A phenylalanine, wedged in sequence between an alanine and a second phenylalanine, was the most distinctive residue of the site examined here. It belonged to an ABM domain-containing protein from an unclassified Marinomonas, the target of an 88-residue helical minibinder.

The target sequence, possibly one domain of a larger protein: MSNPVTILAPIKLAQGVTEAELLVASDTFQKEFVDHEACILRRELVKKSDTEYLDIVQFSDEQSVYQIMEKEQNHPVCQAFFALMSFSEEELASPLPIYQSLTTHTA

The starting binder: SKKIEEYLKEIEKLSEELEKIIEKKGLKDSKKLKSVLYAFNYVVDETPSLARAYLRIMLNETEDEEIKEIARKMLDIIDKVIEEKEKQ

The predicted pose of the binder on its target:
Amino acid sequence: MSNPVTILAPIKLAQGVTEAELLVASDTFQKEFVDHEACILRRELVKKSDTEYLDIVQFSDEQSVYQIMEKEQNHPVCQAFFALMSFSEEELASPLPIYQSLTTHTA
Amino acid sequence: SKKIEEYLKEIEKLSEELEKIIEKKGLKDSKKLKSVLYAFNYVVDETPSLARAYLRIMLNETEDEEIKEIARKMLDIIDKVIEEKEKQ
């Protein structure tokens, strides 16, 4: 039984990393990792400000989130993408909230 | 451009040397350094500014002076690649 969930992953760029660089890295991450993972249903990278972005990712179920997180730990493309980001100690220690995906409307 | 091709070949040689050094030393940071170097090699031809960002990250990540020395040489050459592409 499918029970889709959504993660809202905040992105702060590491010192000196530009938006253009983030977008190239995001494209690499999409092509080399995300596109191969059937349990990742949707992904949208959005911008709040010059330093604050949000990666909105929908998964087939909550278990898929944990399986993907485990795969990412040793995947060089994933780790290179995350290396462009700045994380606080609190963010590293706390799991991201997992939202139930109730409905999706598209045009 | 013949100049850019020569620079990229020089970078490729240094990158191969750096990969061997990272593997040989077996440092605690080796996994992250390998991942960053992999990303560098993947983007260096198309997006040298992103490749430069990965080299800066590598320099901040490691305390190993041998790795740092090679990464600095690669940074100098990447600057030349960026400068040359801007002329194009």
């Amino acid at each position: 039984m499918s029970n889709p969930v959504t993660i809202l992953a905040p992105i702060k760029l590491a010192q000196g990393v530009t938006e253009a660089e983030l977008l190239v890295a995001s494209d690499t991450f999409q092509k080399e990792f995300v596109d191969h993972e059937a349990c990742i249903l949707r992904r949208e990278l959005v911008k709040k400000s010059d330093t604050e972005y949000l990666d909105i990712v929908q998964f087939s179920d909550e278990q898929s989130v944990y399986q993907i997180m485990e795969k990412e730990q040793n995947h060089p493309v994933c780790q290179a993408f995350f290396a462009l980001m700045s994380f606080s100690e609190e963010e590293l220690a706390s799991p991201l909230p997992i939202y139930q995906s109730l409905t999706t409307h598209t045009a | 451009s013949k100049k850019i091709e020569e620079y990229l070949k020089e970078i490729e040689k240094l990158s191969e040397e750096l990969e061997k050094i990272i593997e040989k030393k077996g440092l605690k940071d080796s996994k992250k350094l390998k991942s960053v170097l992999y990303a560098f090699n993947y983007v260096v031809d198309e997006t040298p500014s992103l490749a430069r960002a990965y080299l800066r990250i590598m320099l901040n990540e490691t305390e190993d002076e041998e790795i740092k020395e090679i990464a600095r040489k690669m940074l100098d050459i990447i600057d030349k690649v960026i400068e040359e592409k801007e002329k194009q």

All structures and changes in binding described here were computed, and none was measured. Each variant was built on the best design so far, called the reference, and compared with it. The first reference was the starting binder, which could not be placed reliably on the target.

## Variant 1: K31Y/L50F

K31Y/L50F was predicted to disfavor binding to the target. It put aromatic rings into the binder's second and third helices, in place of a lysine and a leucine. Neither design had a dependable binding mode, so no contact could explain the decline. The starting binder remained the reference.

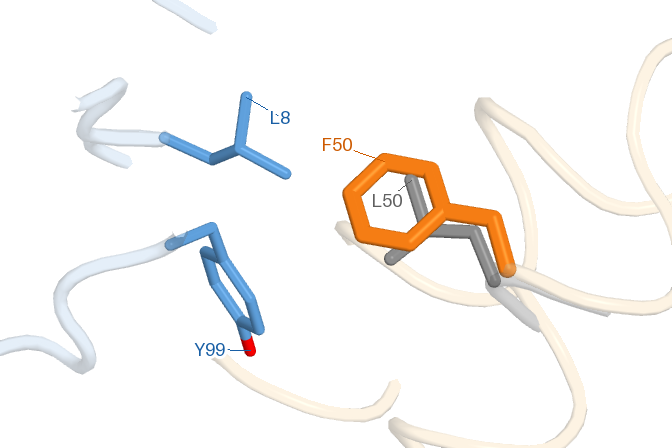
L50F near target L8 and Y99, with the old binder laid onto the new pose, the old side chain in gray, the new one in orange and target residues in blue. Here and below, any dashes link polar atoms that lie close in one sampled model; the text goes by what most predictions agree on, which may be fewer bonds.

## Variant 2: E46K/T47L

With E46K/T47L, the binder's predicted hold on the target became far tighter, and a well-defined complex emerged. Binder K46, at the end of the second helix, formed a salt bridge with target E32, while L47 in the following loop lay against target V24 and T28. The original glutamate would presumably have repelled that carboxylate, and leucine offered more nonpolar surface than threonine. Their separate shares were unknown, and both were carried forward.

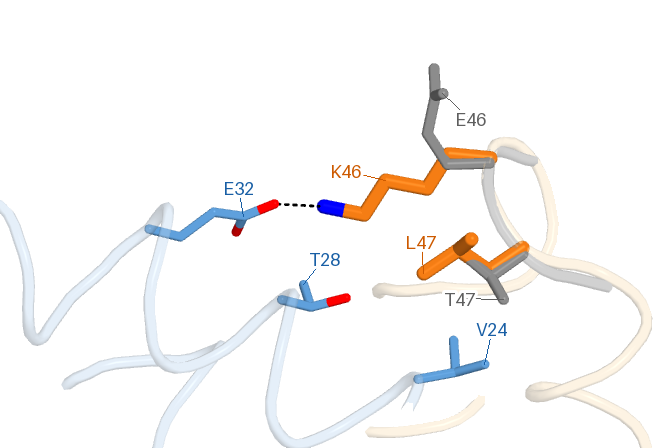
E46K/T47L with target V24, T28 and E32, the old binder laid onto the new pose.

## Variant 3: Y42D/A53W

Taken together, Y42D and A53W appeared to disfavor binding strongly in the model, and the complex lost its definition. Binder Y42, in the second helix, had hydrogen-bonded to target E32 and covered P76 and V77. A53, in the third, had sat against target E21. Aspartate removed the ring and brought a negative charge toward an acidic residue, while tryptophan may have been too bulky. Either could have been responsible, and neither was kept.

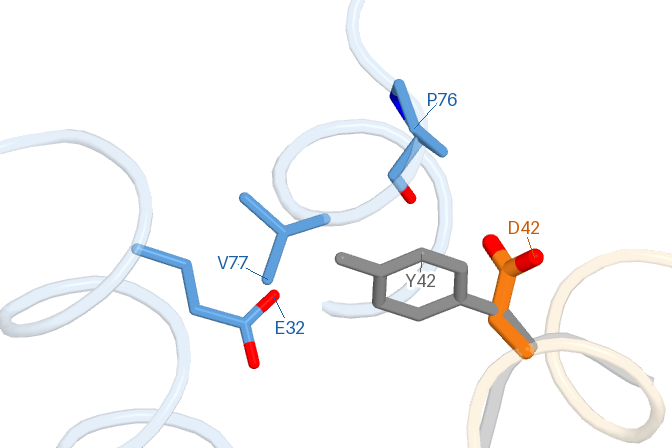
Y42D with target E32, P76 and V77, the variant laid onto the earlier design's pose.

## Variant 4: K32V/A53Y

The predicted effect of K32V/A53Y on binding was severely detrimental, leaving no credible arrangement of the two proteins. Binder K32, in the second helix, had donated a hydrogen bond to the backbone of target M85, which a valine side chain could not do. Tyrosine again put a large ring where a methyl group had met target E21. Crowding was plausible, but could not be separated from the lost bond.

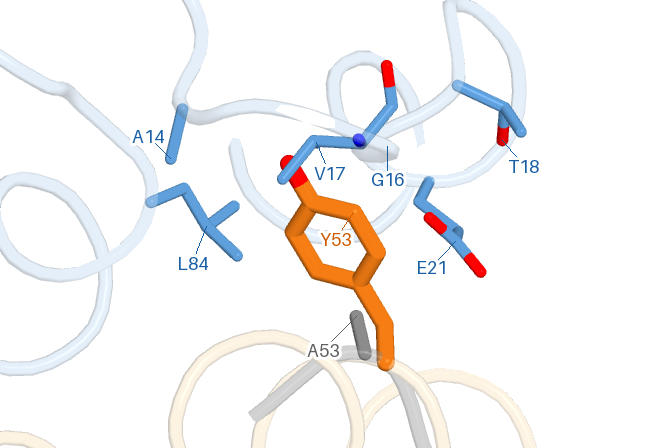
A53Y amid target A14, G16, V17, T18, E21 and L84, the variant laid onto the earlier design's pose.

## Variant 5: S30A

Predicted binding by the S30A variant trailed that of the reference. Neither serine nor alanine at this position in the binder's second helix engaged the target consistently, so the contacts offered no explanation. The hydroxyl may have helped to organize the binder itself, and serine was retained.

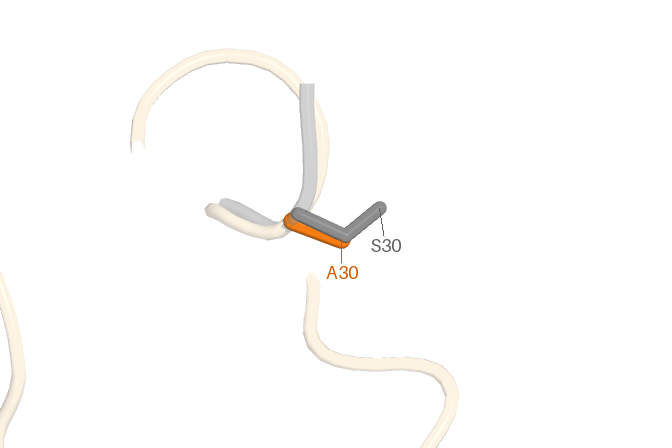
S30A, with no target residue close enough to be drawn.

## Variant 6: E5R/S35M

E5R/S35M was predicted to favor binding to the target. In the binder's second helix, S35 had only grazed target A83, whereas M35 lay against both F82 and A83. Binder Y38 meanwhile lost its contact with target Q79. Position 5, in the first helix, stayed out of the interface with either side chain.

A long, flexible methionine reaching a nonpolar patch was the more evident explanation, although an indirect contribution from R5 could not be excluded. The double mutant became the reference.

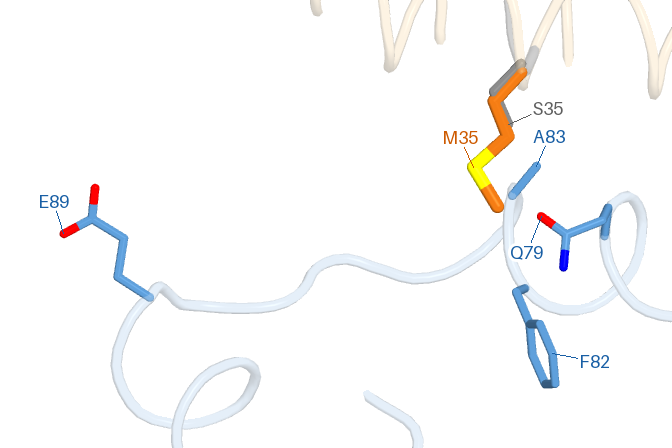
S35M with target Q79, F82, A83 and E89.

## Variant 7: Y54M

Y54M loosened the binder's predicted hold on the target. In the third helix, Y54 had rested against target A80, A83 and L84 and hydrogen-bonded to the backbone of A80. Methionine preserved the nonpolar contacts but not the bond. Elsewhere, binder L50 lost touch with target V24 and binder R56 lost its hydrogen bond to the G16 backbone, although Y38 regained target Q79. Tyrosine, which was retained, thus seemed to help seat the whole helix.

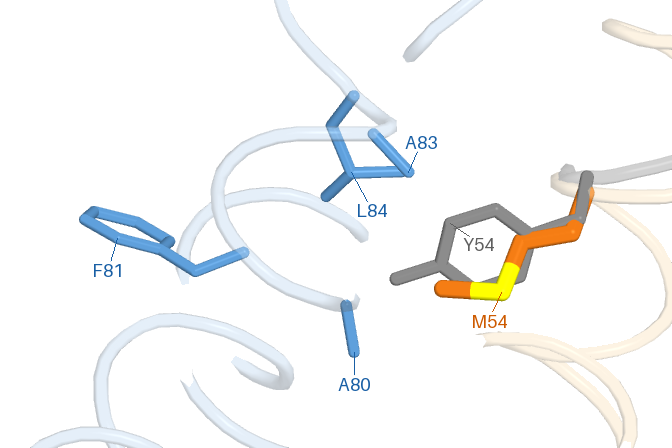
Y54M with target A80, F81, A83 and L84.

## Variant 8: M35V

Taken on its own, M35V appeared to disfavor binding heavily, and the prediction no longer settled on a complex. Valine probably lacked the reach that had brought methionine to target F82 and A83. Length could not be the whole explanation, since the smaller serine had supported a defined complex. Valine also branches close to the backbone, which may have suited this helical position poorly. M35 stayed.

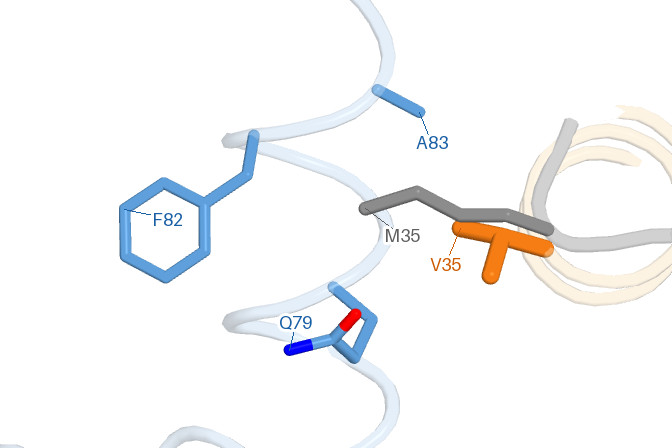
M35V with target Q79, F82 and A83.

## Variant 9: I21V/K31P

The computed effect of I21V/K31P on binding was detrimental. Neither binder position held a lasting contact with the target, before or after, so any cause was probably indirect. Valine may have left a gap beside the first helix, or proline, which lacks a backbone amide hydrogen, may have disturbed the second. Both mutations were dropped.

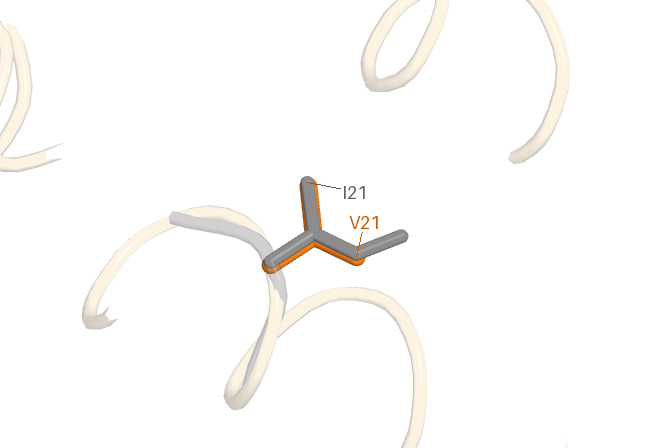
Binder I21V, with no target residue close enough to be drawn.

## Variant 10: L50K/A53S

Predicted binding by the L50K/A53S variant fell far behind that of the reference, and its position on the target became uncertain. Binder L50 had nestled among target E21, V24, A25 and L84, with A53 also against E21. Lysine might have been expected to pair with that glutamate, but the surroundings were mostly nonpolar. Burying a charge there was a likely cost, though the more polar serine could also have contributed.

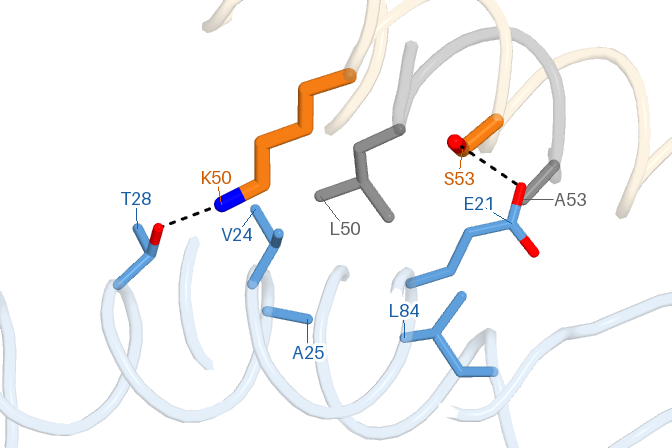
L50K/A53S with target E21, V24, A25, T28 and L84.

## Variant 11: Y42I

Y42I, within the binding region of the binder, was predicted to disfavor binding strongly, and no reliable complex remained. Isoleucine was hydrophobic, but it had neither the flat ring that had covered target P76 and V77 nor the hydroxyl that had reached target E32. This single mutation showed the importance of Y42 in the model. Aspartate, tried earlier, had lacked the same features.

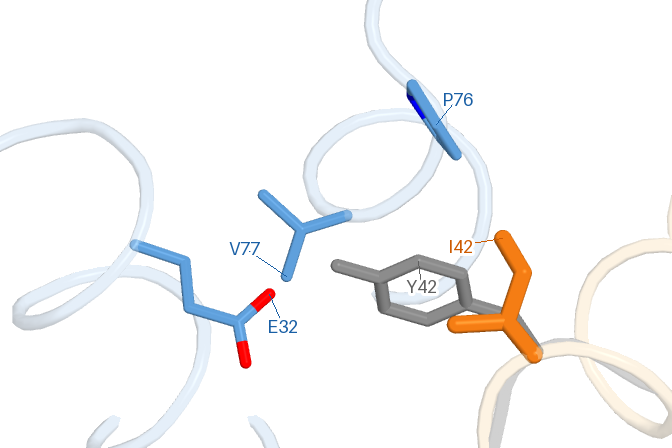
Y42I with target E32, P76 and V77, the variant laid onto the earlier design's pose.

## Variant 12: Y54M/R56Q

Under Y54M/R56Q, the modelled hold on the target was far looser, with no dependable binding mode. Besides the Y54 bond to the target A80 backbone, the mutations removed binder R56, which had formed a salt bridge with target E21 and a hydrogen bond to the G16 backbone. Y54M alone had cost less and had left a defined complex. The further damage therefore pointed to the shorter, uncharged glutamine, at least in this background.

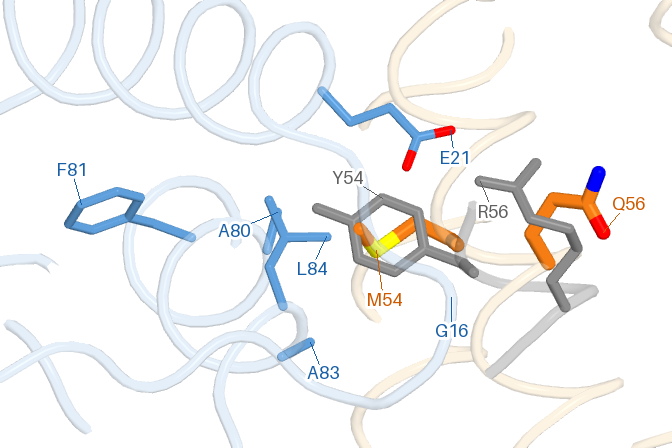
Y54M/R56Q with target G16, E21, A80, F81, A83 and L84.

## Variant 13: K32R

By itself, K32R appeared to favor binding in the prediction. The binder's lysine had hydrogen-bonded to the backbone of target M85, and arginine kept that bond while also reaching the backbone of A83. These residues lay where a target helix ended, a place that typically leaves carbonyl oxygens exposed. The broad guanidinium group was probably better able to span them. This variant became the reference.

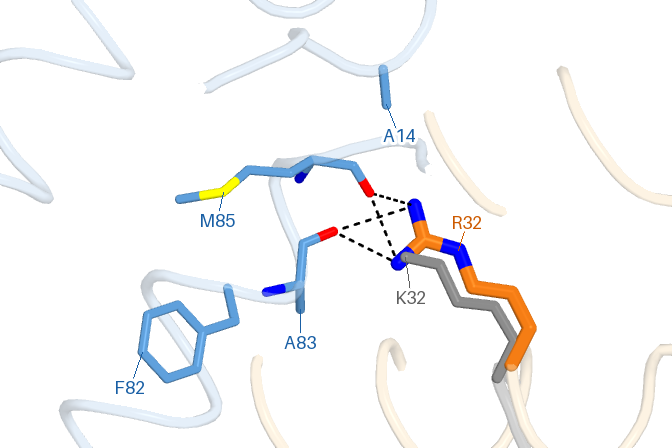
Binder K32R with target A14, F82, A83 and M85.

## Variant 14: L50W/Y54F

The predicted effect of L50W/Y54F on binding was highly detrimental, although a defined complex persisted. Tryptophan kept target A25 and L84 and reached T28, V77, A80 and F81, but gave up E21 and V24. Phenylalanine preserved the nonpolar contacts of Y54 without its bond to the A80 backbone.

Elsewhere, binder K46 lost its salt bridge with target E32, L47 parted from target V24, and Y38 from target P76. The larger ring may have wedged the surfaces apart, though the missing hydroxyl could have shared the blame. The reference was unchanged.

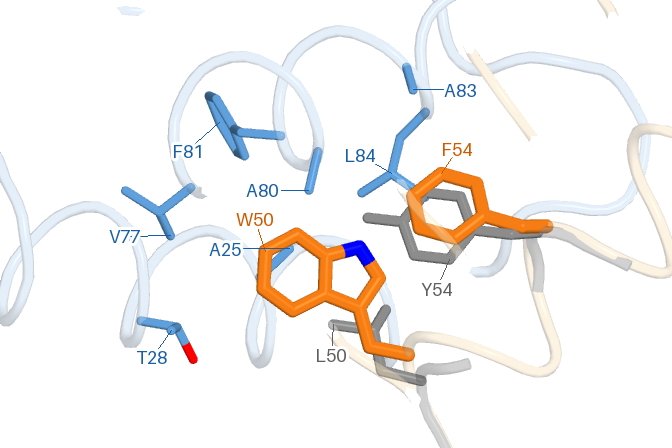
L50W/Y54F with target A25, T28, V77, A80, F81, A83 and L84.

## Variant 15: R32E/R56Y

Computed binding by the R32E/R56Y variant lagged far behind that of the reference, and the binder could no longer be placed with confidence. Glutamate could not replace binder R32 as a donor to the backbone of target A83 and M85. Tyrosine could not reproduce the salt bridge from R56 to target E21, and was unlikely to match its bond to G16. With both arginines gone, neither loss could be weighed alone.

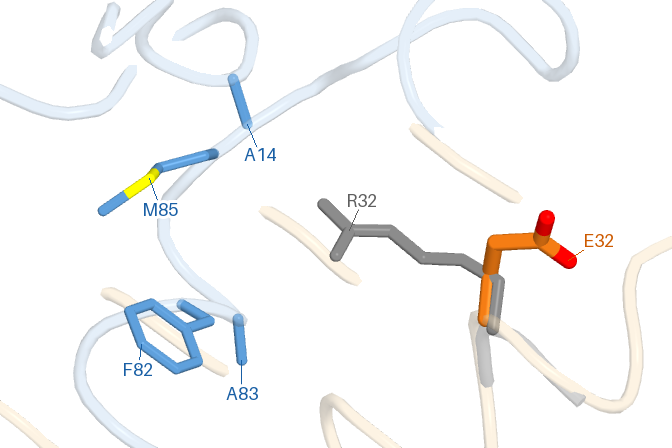
Binder R32E with target A14, F82, A83 and M85, the variant laid onto the earlier design's pose.

## Variant 16: R32F/Y54F

R32F/Y54F was predicted to disfavor binding greatly, and it yielded no trustworthy complex. The phenylalanines removed the side-chain donors that had bonded to the target backbone, at A83 and M85 for binder R32 and at A80 for Y54. Nonpolar rings apparently could not make up for those bonds, though the individual costs remained unresolved.

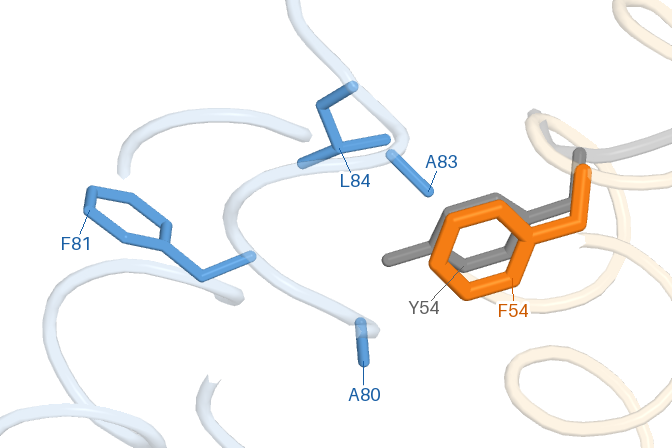
Y54F with target A80, F81, A83 and L84.

## What the target asked of a binder

The best design was variant 13, which carried E5R/K32R/S35M/E46K/T47L. It had a confidently modelled interface and was predicted to bind far better than the starting binder.

Its sequence: SKKIREYLKEIEKLSEELEKIIEKKGLKDSKRLKMVLYAFNYVVDKLPSLARAYLRIMLNETEDEEIKEIARKMLDIIDKVIEEKEKQ

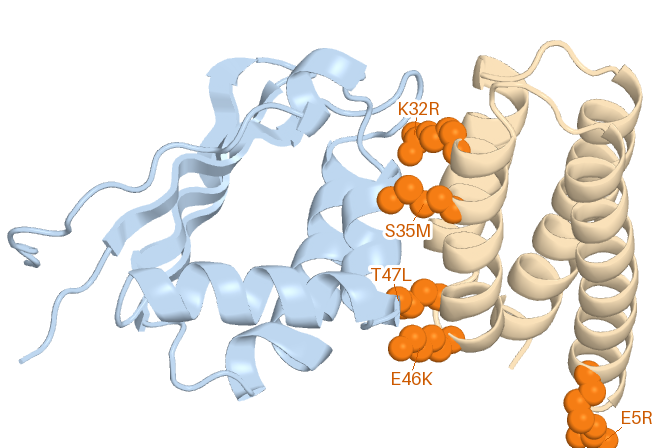
The final complex, with the target in pale blue, the binder in pale orange and the side chains that differ from the start as orange spheres.

The predictions favored a closely fitted nonpolar center on the binder's second and third helices and their connecting loop. Leucines at 47 and 50 covered the target surface around V24, a long methionine at 35 reached target F82 and A83, and a small alanine at 53 sat beside target E21. Binder Y38, A39, I57 and N60 completed the interface, with N60 bonding to the target Q15 backbone, but were never varied.

Around that center, the predictions favored positive charges and hydrogen-bond donors. Binder K46 and R56 paired with target E32 and E21, and arginine outperformed lysine at binder position 32 against the target backbone. Tyrosines at 42 and 54 each combined a nonpolar ring with a hydrogen bond.

Single mutations argued against isoleucine at 42, methionine at 54, valine at 35 and, away from the interface, alanine at 30. Paired mutations argued less directly against bulky or charged residues at 50, large rings at 53, and the loss of positive charge at 32 or 56. Added hydrophobic surface was not enough in these models when it came at the expense of the surrounding polar bonds.